Designing a nanobody against a bacterial response regulator

The target is a bacterial two-component system response regulatory protein, or possibly one domain of it. Its site is a largely helical surface that mixes charged and hydrophobic side chains. All structures and binding effects here come from computation rather than experiment.

Target sequence: MKILFIEDHPLKQAQINKFVVENFSDCQIESKNSYISGLKELIKNHSNYDVLLLDISMPNYDISSEDSGGDWMPLAGKNILKEMYLRDIPTKAIVVTMHGSFDDGTKITELDSELKKEFSDNYIGYVFYSQLNEDWKDKICQLLKTFEK

Starting nanobody: DVQLVESGGGLVQAGGSLRLSCAASGFELSDHRLYWGRQAPGKGREWVSGIKGTGNRIAYASSVKGRFTISRDNAKNTLYLQMNNLKPEDTALYYCVKSDDGEFWQFLFVEEYFYWGQGTQVTVSS

This is the structural model for those sequences.
């Protein structure tokens, strides 16, 4: 199973990577840390991946010595799904978020309902990540088991 | 030569409507993904709406969904954005954008494989 993980939060990314690799044999995770780097990988290489793990909020570009990362994109993950829809990219997507609500006032339950309607070809569901509990571990395993060989 | 020329911007009161046009030359609209983007003063570029070249898939930013409608007229080679129930937050320079990322591997811009017009200003007064 090969996973593309589009996530900019280092601790969240490291914890999820560790858990998934430890609990799924022959699992490989490729990570991208911004909207643009994640989208470029999908456009070029989506056929190499079984599933996308996707955060909703991230910077526009990777931060480097030559680039400040651009603007913060509070709905970047939703915009990735829109681009996948416009481009006929069939990759299945799981949202992994730390937030119950977003900058536009949308709650995660409202977003889930919207994504299920609008992106039914791609969107599978969401995982609420918190450092305060381990509920996300069971949920992420439940969603990923359908891609296990 | 690819050219994108936006028009139809202006000053409008909140709750009003405007229709933006993007006249395209140098390519056929039906062969490309097309977008409307906007940039408010002192802000980064914001994705507004996109349309697949075949016209059968359309997407909107959450902030404009239900108020804005993207469309095209292939005979006039023109892309449109109908903007209804305008809010002060919609004040921006609006651009039409052509994507070439699937058909054309040029390192034209740090900002991807896009061609941009000069833009048309929309100002919404409260």
């Amino acid at each position: 199973m090969k996973i593309l993980f589009i996530e900019d939060h280092p601790l969240k990314q490291a914890q999820i990577n560790k858990f998934v690799v430890e609990n799924f044999s022959d699992c490989q995770i490729e990570s991208k840390n911004s909207y643009i780097s994640g989208l470029k990988e999908l456009i070029k290489n989506h056929s190499n991946y079984d599933v996308l793990l996707l955060d909703i909020s991230m910077p526009n570009y990777d931060i480097s010595s030559e680039d400040s990362g651009g603007d913060w994109m509070p709905l970047a993950g939703k915009n990735i799904l829109k681009e996948m829809y416009l481009r006929d990219i069939p990759t299945k997507a799981i949202v992994v978020t730390m937030h119950g609500s977003f900058d536009d006032g949308t709650k995660i339950t409202e977003l889930d309902s919207e994504l299920k309607k609008e992106f039914s070809d791609n969107y599978i569901g969401y995982v609420f990540y918190s450092q305060l509990n381990e509920d996300w571990k069971d949920k992420i395993c439940q969603l990923l088991k359908t891609f296990e060989k | 030569d690819v050219q994108l020329v936006e028009s139809g911007g202006g000053l409008v009161q909140a709750g009003g409507s405007l229709r933006l046009s993007c006249a395209a030359s140098g390519f056929e609209l039906s062969d490309h993904r097309l977008y409307w983007g906007r940039q408010a003063p002192g802000k980064g570029r914001e994705w507004v709406s996109g349309i697949k070249g075949t016209g059968n898939r359309i997407a909107y930013a959450s902030s404009v969904k239900g108020r804005f409608t993207i469309s095209r007229d292939n005979a006039k080679n023109t892309l449109y954005l109908q903007m209804n129930n305008l809010k002060p937050e919609d004040t921006a320079l609006y651009y039409c954008v052509k994507s070439d990322d699937g058909e054309f591997w040029q390192f034209l811009f740090v900002e991807e494989y896009f061609y941009w017009g000069q833009g048309t200003q929309v100002t919404v007064s409260s």

At the start, the binder's CDR1, CDR2 and framework gather mainly around target residues Lys82 to Asp88. Each variant is made from the best design so far and compared with it.

1. What does R57K + W105S do? Result: It outperforms the start in silico and is carried forward. In CDR2, Lys57 preserves arginine's packing against target Tyr85, its hydrogen bond to that residue's backbone and its salt bridge to Asp88, but loses the bridge to Asp121. In CDR3, Ser105 grazes target Ile43, whereas tryptophan had no steady partner. The pose shifts, and these contacts do not explain the gain.

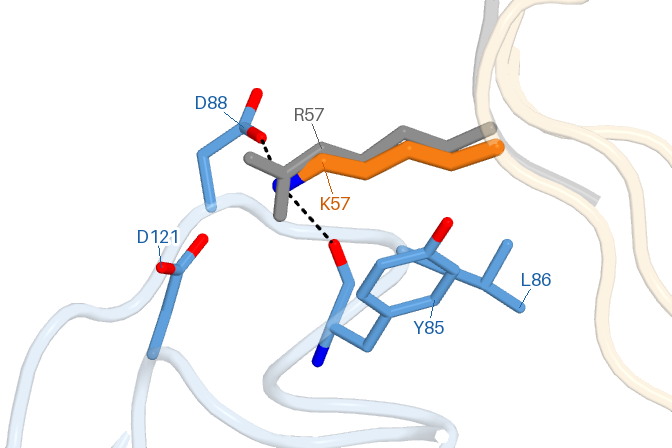
R57K beside target Tyr85, Asp88 and Asp121, with the old side chain gray, the new one orange and target residues blue. Dashes in these pictures mark polar contacts in a single prediction; the text goes by what most predictions agree on, which may be fewer bonds.

2. How does Y35L + K57G fare? Result: It is expected to hurt greatly, and no reliable pose emerges. Leucine cannot make the hydrogen bond from CDR1 Tyr35 to target Glu83, and glycine cannot form a salt bridge with Asp88. Either loss could be responsible.

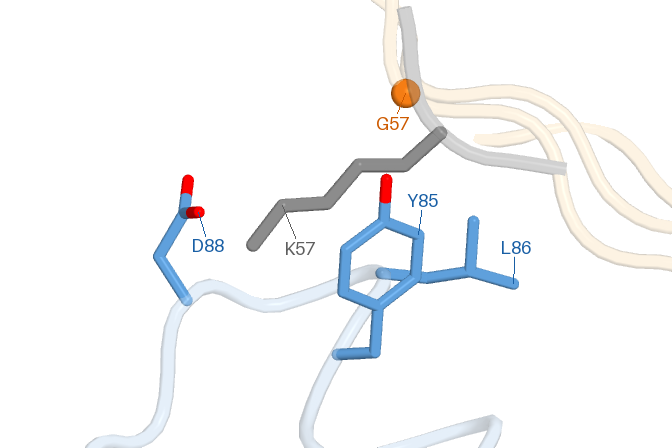
K57G near target Tyr85, Leu86 and Asp88.

3. What follows from Y35G + N56Y + L108Q + E111Y? Result: The variant underperforms badly in silico, with its placement uncertain. Binder Asn56 had no steady contact, and Leu108 and Glu111 only brushed target Lys40 and Ile36. Removing the Tyr35 ring from target Glu83 and Leu86 is the likeliest cause.

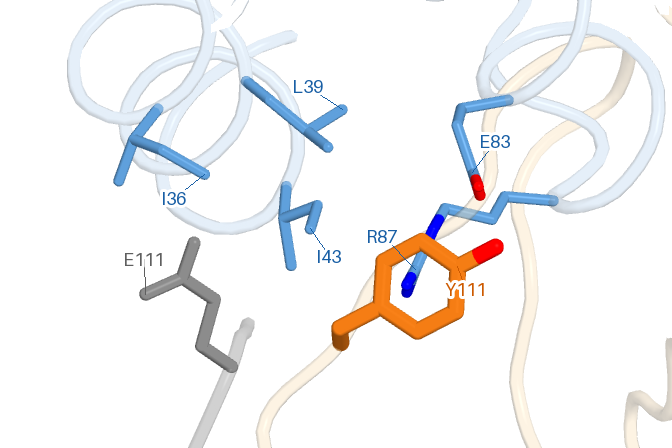
E111Y with target Ile36, Leu39 and Ile43.

4. What is the effect of K57T + Q106P? Result: It is computed to be very unfavorable and gives no dependable pose. Threonine lacks the reach and charge that lysine offered target Asp88. Binder Gln106 had no lasting contact, but proline could distort CDR3.

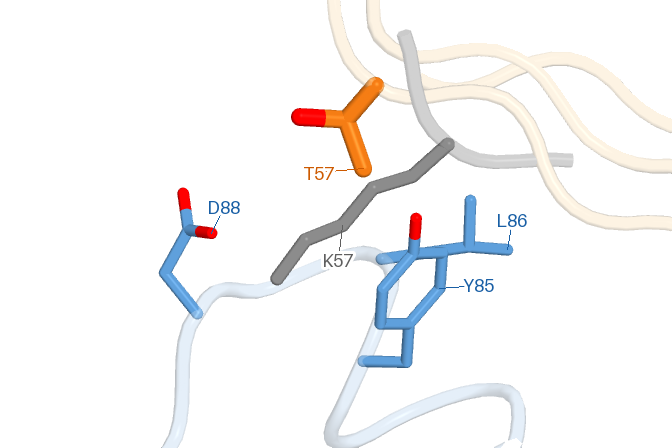
K57T beside target Tyr85, Leu86 and Asp88.

5. How does I58T + L108Y + V110M + F114V compare? Result: It is computed to be about neutral and is not kept. Binder Tyr108 rests against target Ile36 and Tyr61, but the pose moves, position 110 leaves target Leu39, and framework Trp47 loses its hydrogen bond to target Glu83. Gains and losses may cancel.

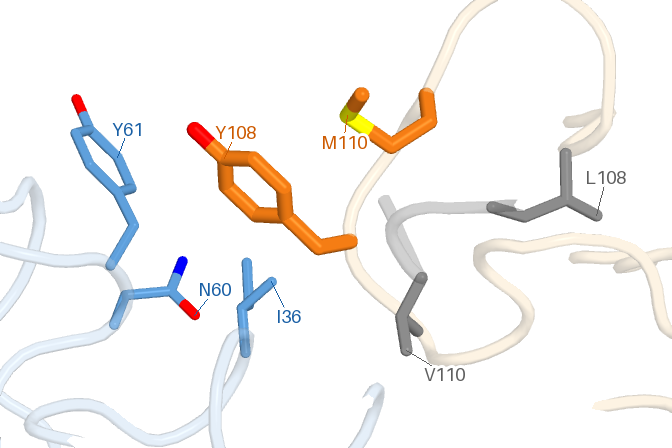
L108Y + V110M with target Ile36, Asn60 and Tyr61.

6. What about L29F + N56S + I58T + F109Y? Result: Little change is expected, and the edits are left behind. Binder positions 29 and 56 still lack steady contacts, while 58 still skims target Tyr85 and Leu86. In the shifted pose, Tyr109 meets target Lys40 more lightly than phenylalanine did.

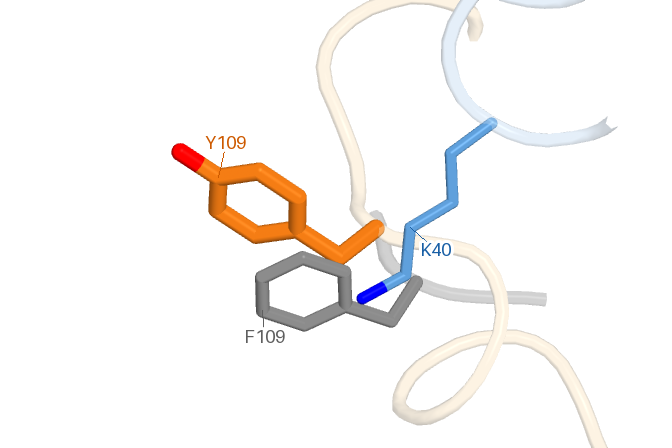
F109Y beside target Lys40.

7. What does Y35F + G50N + S105T + F109I do? Result: It is expected to hurt severely, leaving the pose unresolved. Phenylalanine lacks the hydroxyl that binder Tyr35 offered target Glu83. However, Asn50 may also crowd target Leu86, and the Phe109 ring that lay against target Lys40 is gone.

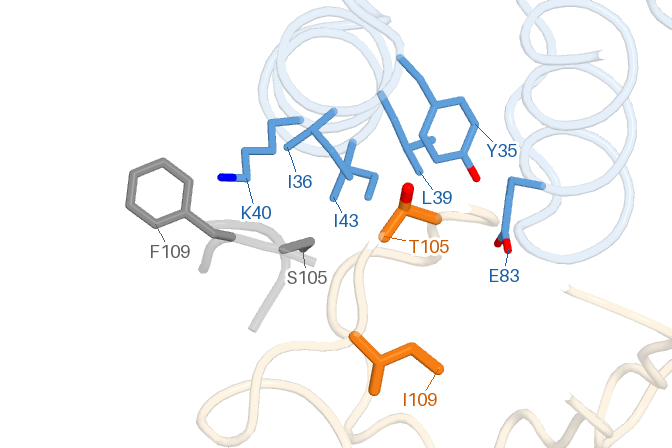
S105T + F109I with target Leu39, Lys40 and Ile43.

8. How does R33Y + Y35R + S99K + S105R perform? Result: In silico it underperforms by a wide margin, without a credible pose. Replacing binder Arg33 removes a like charge near target Arg87, but Lys99 may put one back. Binder Tyr35 is also lost, and arginine's potential to pair with target Glu83 does not rescue this combination.

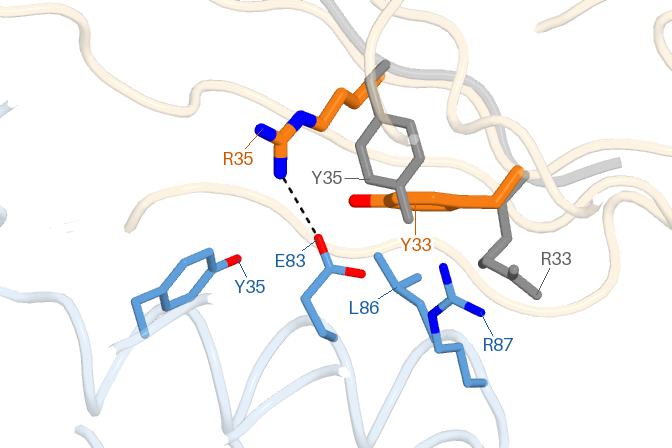
R33Y + Y35R near target Glu83, Leu86 and Arg87.

9. What comes of I51S + F114L? Result: The pair is computed to be unfavorable, and its placement is unclear. Binder Ile51 only grazed target Leu86 and Phe114 had no steady partner, so contacts explain little. These hydrophobic residues may instead support the nanobody's own structure.

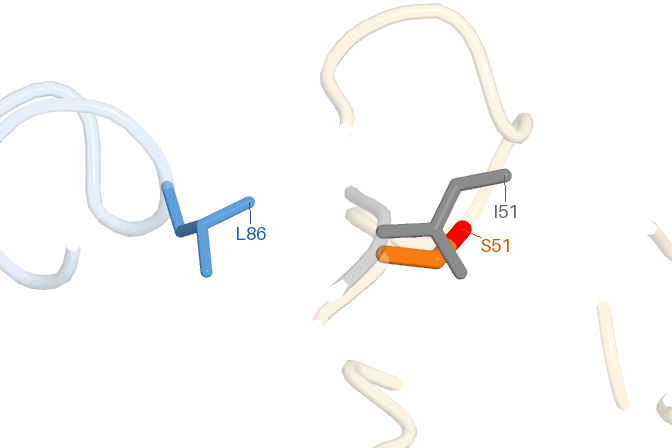
I51S near target Leu86.

10. How does Y35S + F104M + S105N + F109L fare? Result: It strongly underperforms in silico and cannot be placed reliably. Serine is probably too short to replace binder Tyr35 against target Glu83 and Leu86. The CDR3 edits also alter residues that met target Arg87, Ile43 and Lys40.

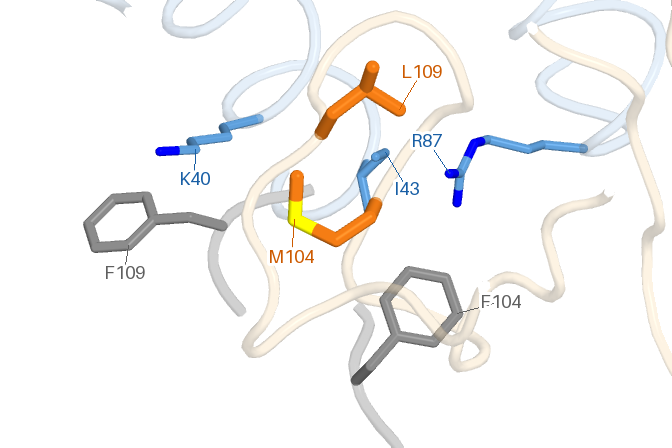
F104M + F109L with target Lys40, Ile43 and Arg87.

11. What is the effect of G50S + S105V? Result: These edits are expected to hurt greatly, with no trustworthy pose. The original residues lightly touched target Leu86 and Ile43, respectively. Together with variant 7, this suggests little room at binder position 50, although both variants also change 105.

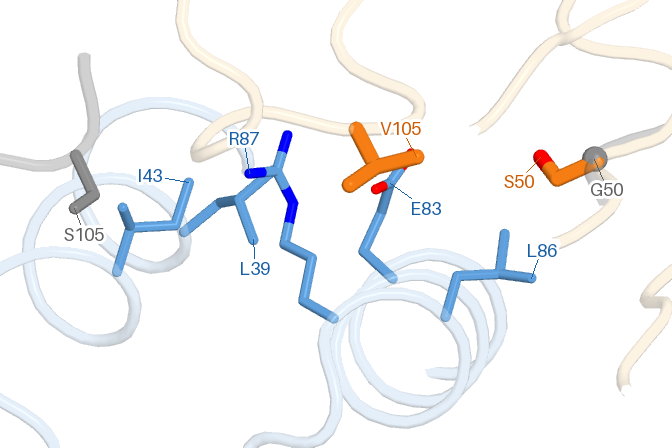
G50S + S105V with target Ile43, Glu83 and Leu86.

12. What happens with Y35K + K52T? Result: The variant underperforms in silico, and its pose is uncertain. Threonine removes the salt bridge from CDR2 Lys52 to target Asp88. Lysine at binder position 35 could attract target Glu83 but lacks tyrosine's flat packing surface.

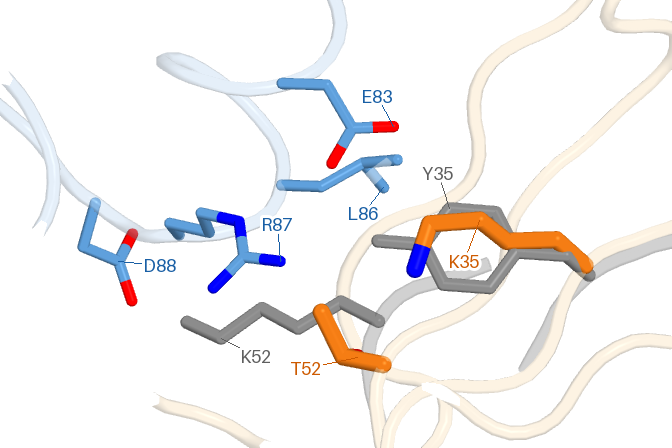
Y35K + K52T near target Glu83, Leu86 and Asp88.

13. How does Y35L + N56T + K57T + V110T compare? Result: It is computed to be highly unfavorable and yields no convincing pose. Binder Asn56 and Val110 had little or no contact. As in variant 2, losing Tyr35 and Lys57, the partners of target Glu83 and Asp88, probably matters more.

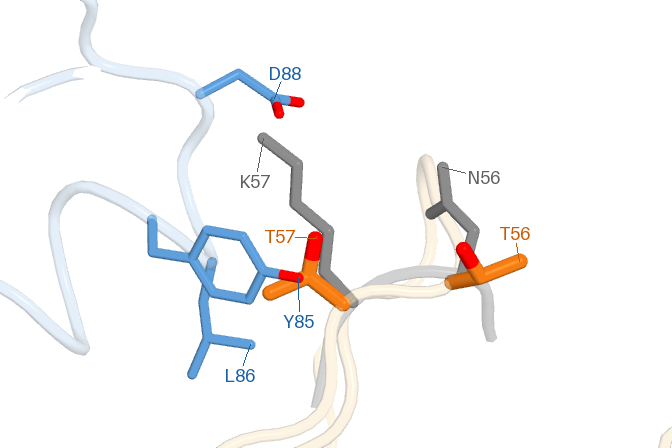
N56T + K57T with target Tyr85, Leu86 and Asp88.

14. What does S99D + S105E do? Result: It is expected to help and becomes the best design so far. Binder Asp99, like serine, only brushes target Arg87, though its negative charge may suit that neighbor. Position 105 loses its light touch on target Ile43. The pose shifts and binder Tyr113 settles against target Lys40 and Ile43, so the benefit may be indirect.

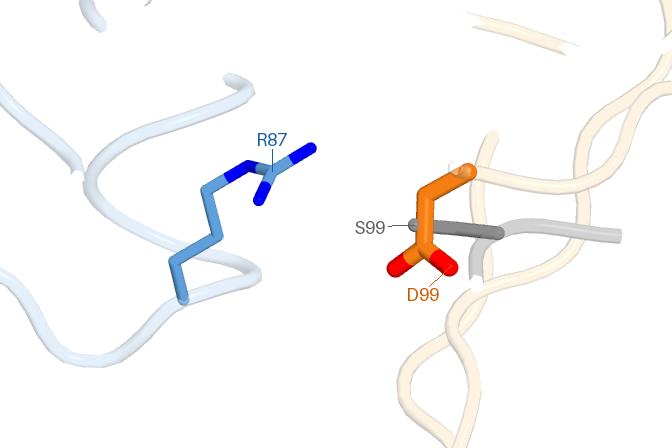
S99D beside target Arg87.

15. What follows from Q106T + E112D? Result: The variant performs about equally in silico and is not adopted. Neither CDR3 position holds a steady contact before or after. Binder Tyr113 stops packing against target Lys40 as the pose moves, with no evident net cost.

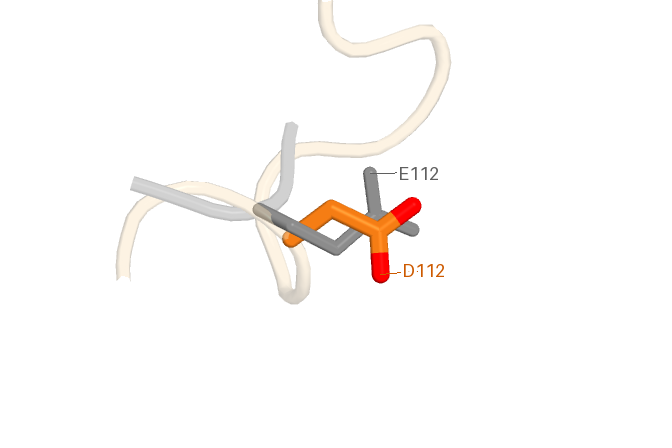
E112D, with no target residue close enough to be drawn.

16. How does L108I + E111D + E112D + Y113L fare? Result: It is computed to be highly favorable, and all four edits are kept. Binder Leu113 retains tyrosine's packing against target Lys40 and Ile43 and adds Leu39. Asp111 skims target Ile36 as well as Tyr61, while binder positions 108 and 112 remain unengaged. A branched aliphatic side chain at 113 may fit this hydrophobic helix face better, but no variant isolates that edit.

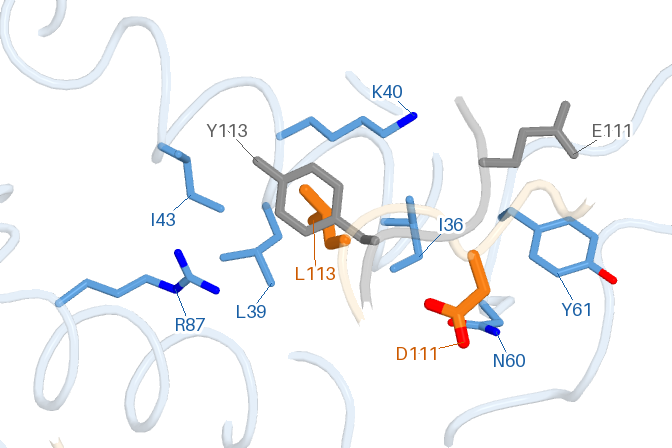
E111D + Y113L with target Ile36, Leu39, Lys40, Ile43 and Tyr61.

17. What about D101V + E105S + Q106T + L113I? Result: It outperforms the best design so far in silico and replaces it. Binder Val101 gives up aspartate's salt bridge to target Arg87 but stays against Ile43, where binder Thr106 now joins it. Ile113 keeps leucine's contacts, and position 105 stays free. Elsewhere in the binder, Asp99 gains a salt bridge and Tyr35 a hydrogen bond to target Arg87, while Lys52 leans on target Leu86. These gains plausibly outweigh the lost bridge.

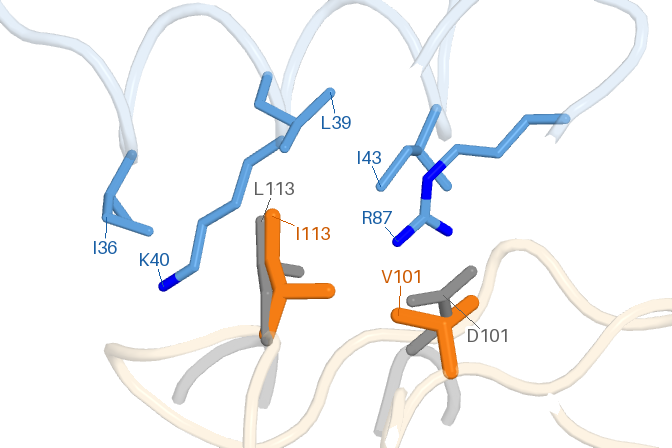
D101V + L113I with target Leu39, Lys40, Ile43 and Arg87.

18. What is the effect of I108H + I113Y? Result: It is expected to hurt greatly. Binder Ile108, which by now lies against target Lys40 and Ile43, gives way to a histidine with no steady contact, and Tyr113 misses target Leu39. Binder Asp112 also loses its hydrogen bond and packing with target Tyr61, and binder Lys52 its packing with Leu86. The rings probably fit this helix face less well than isoleucine, though their separate effects are unknown.

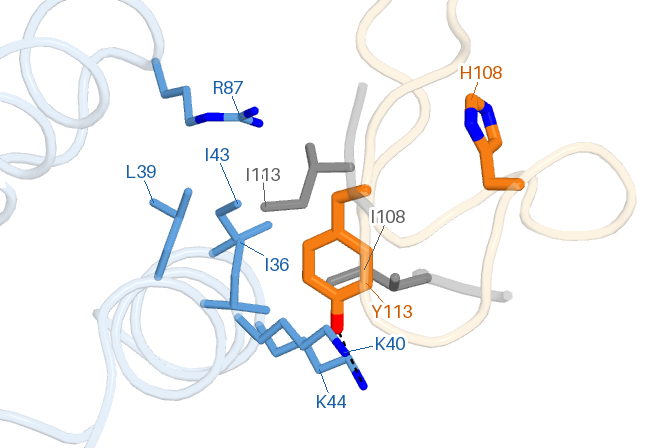
I108H + I113Y with target Leu39, Lys40 and Ile43.

The best design overall is variant 17, which far outperforms the start in silico. It carries R57K + S99D + D101V + W105S + Q106T + L108I + E111D + E112D + Y113I, and its interface is predicted with confidence.

Final nanobody: DVQLVESGGGLVQAGGSLRLSCAASGFELSDHRLYWGRQAPGKGREWVSGIKGTGNKIAYASSVKGRFTISRDNAKNTLYLQMNNLKPEDTALYYCVKDDVGEFSTFIFVDDIFYWGQGTQVTVSS

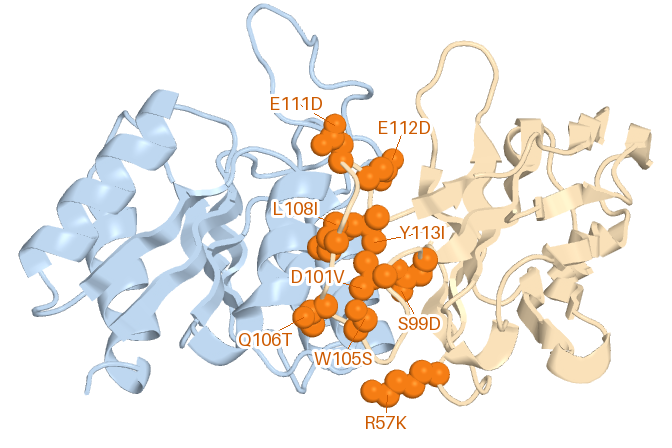
The whole final complex, with the target pale blue, the binder pale orange and side chains that differ from the start as orange spheres.

The predictions favor a binder that covers two neighboring patches. On the first, target Lys82 to Asp88, they favor tyrosine at binder position 35 to hydrogen-bond with Glu83 and Arg87, long positive side chains at 52 and 57 for Asp88, and aspartate at 99 for Arg87. Binder Arg33, Trp47 and Ala59 pack around target Leu86, while framework Ser62 and Lys65 add polar links to target Lys78, Glu114 and Glu118.

On the second patch, the target helix bearing Ile36, Leu39, Lys40 and Ile43, they favor branched CDR3 side chains: leucine or isoleucine at 113, isoleucine at 108, valine at 101 and threonine at 106. Binder Phe114 adds packing, and Asp112 reaches target Tyr61.

The predictions argue against replacing binder Tyr35, putting short neutral residues at 52 or 57, enlarging Gly50, or placing rings at 108 and 113 together. Because every variant combines edits, these single-position preferences remain inferences.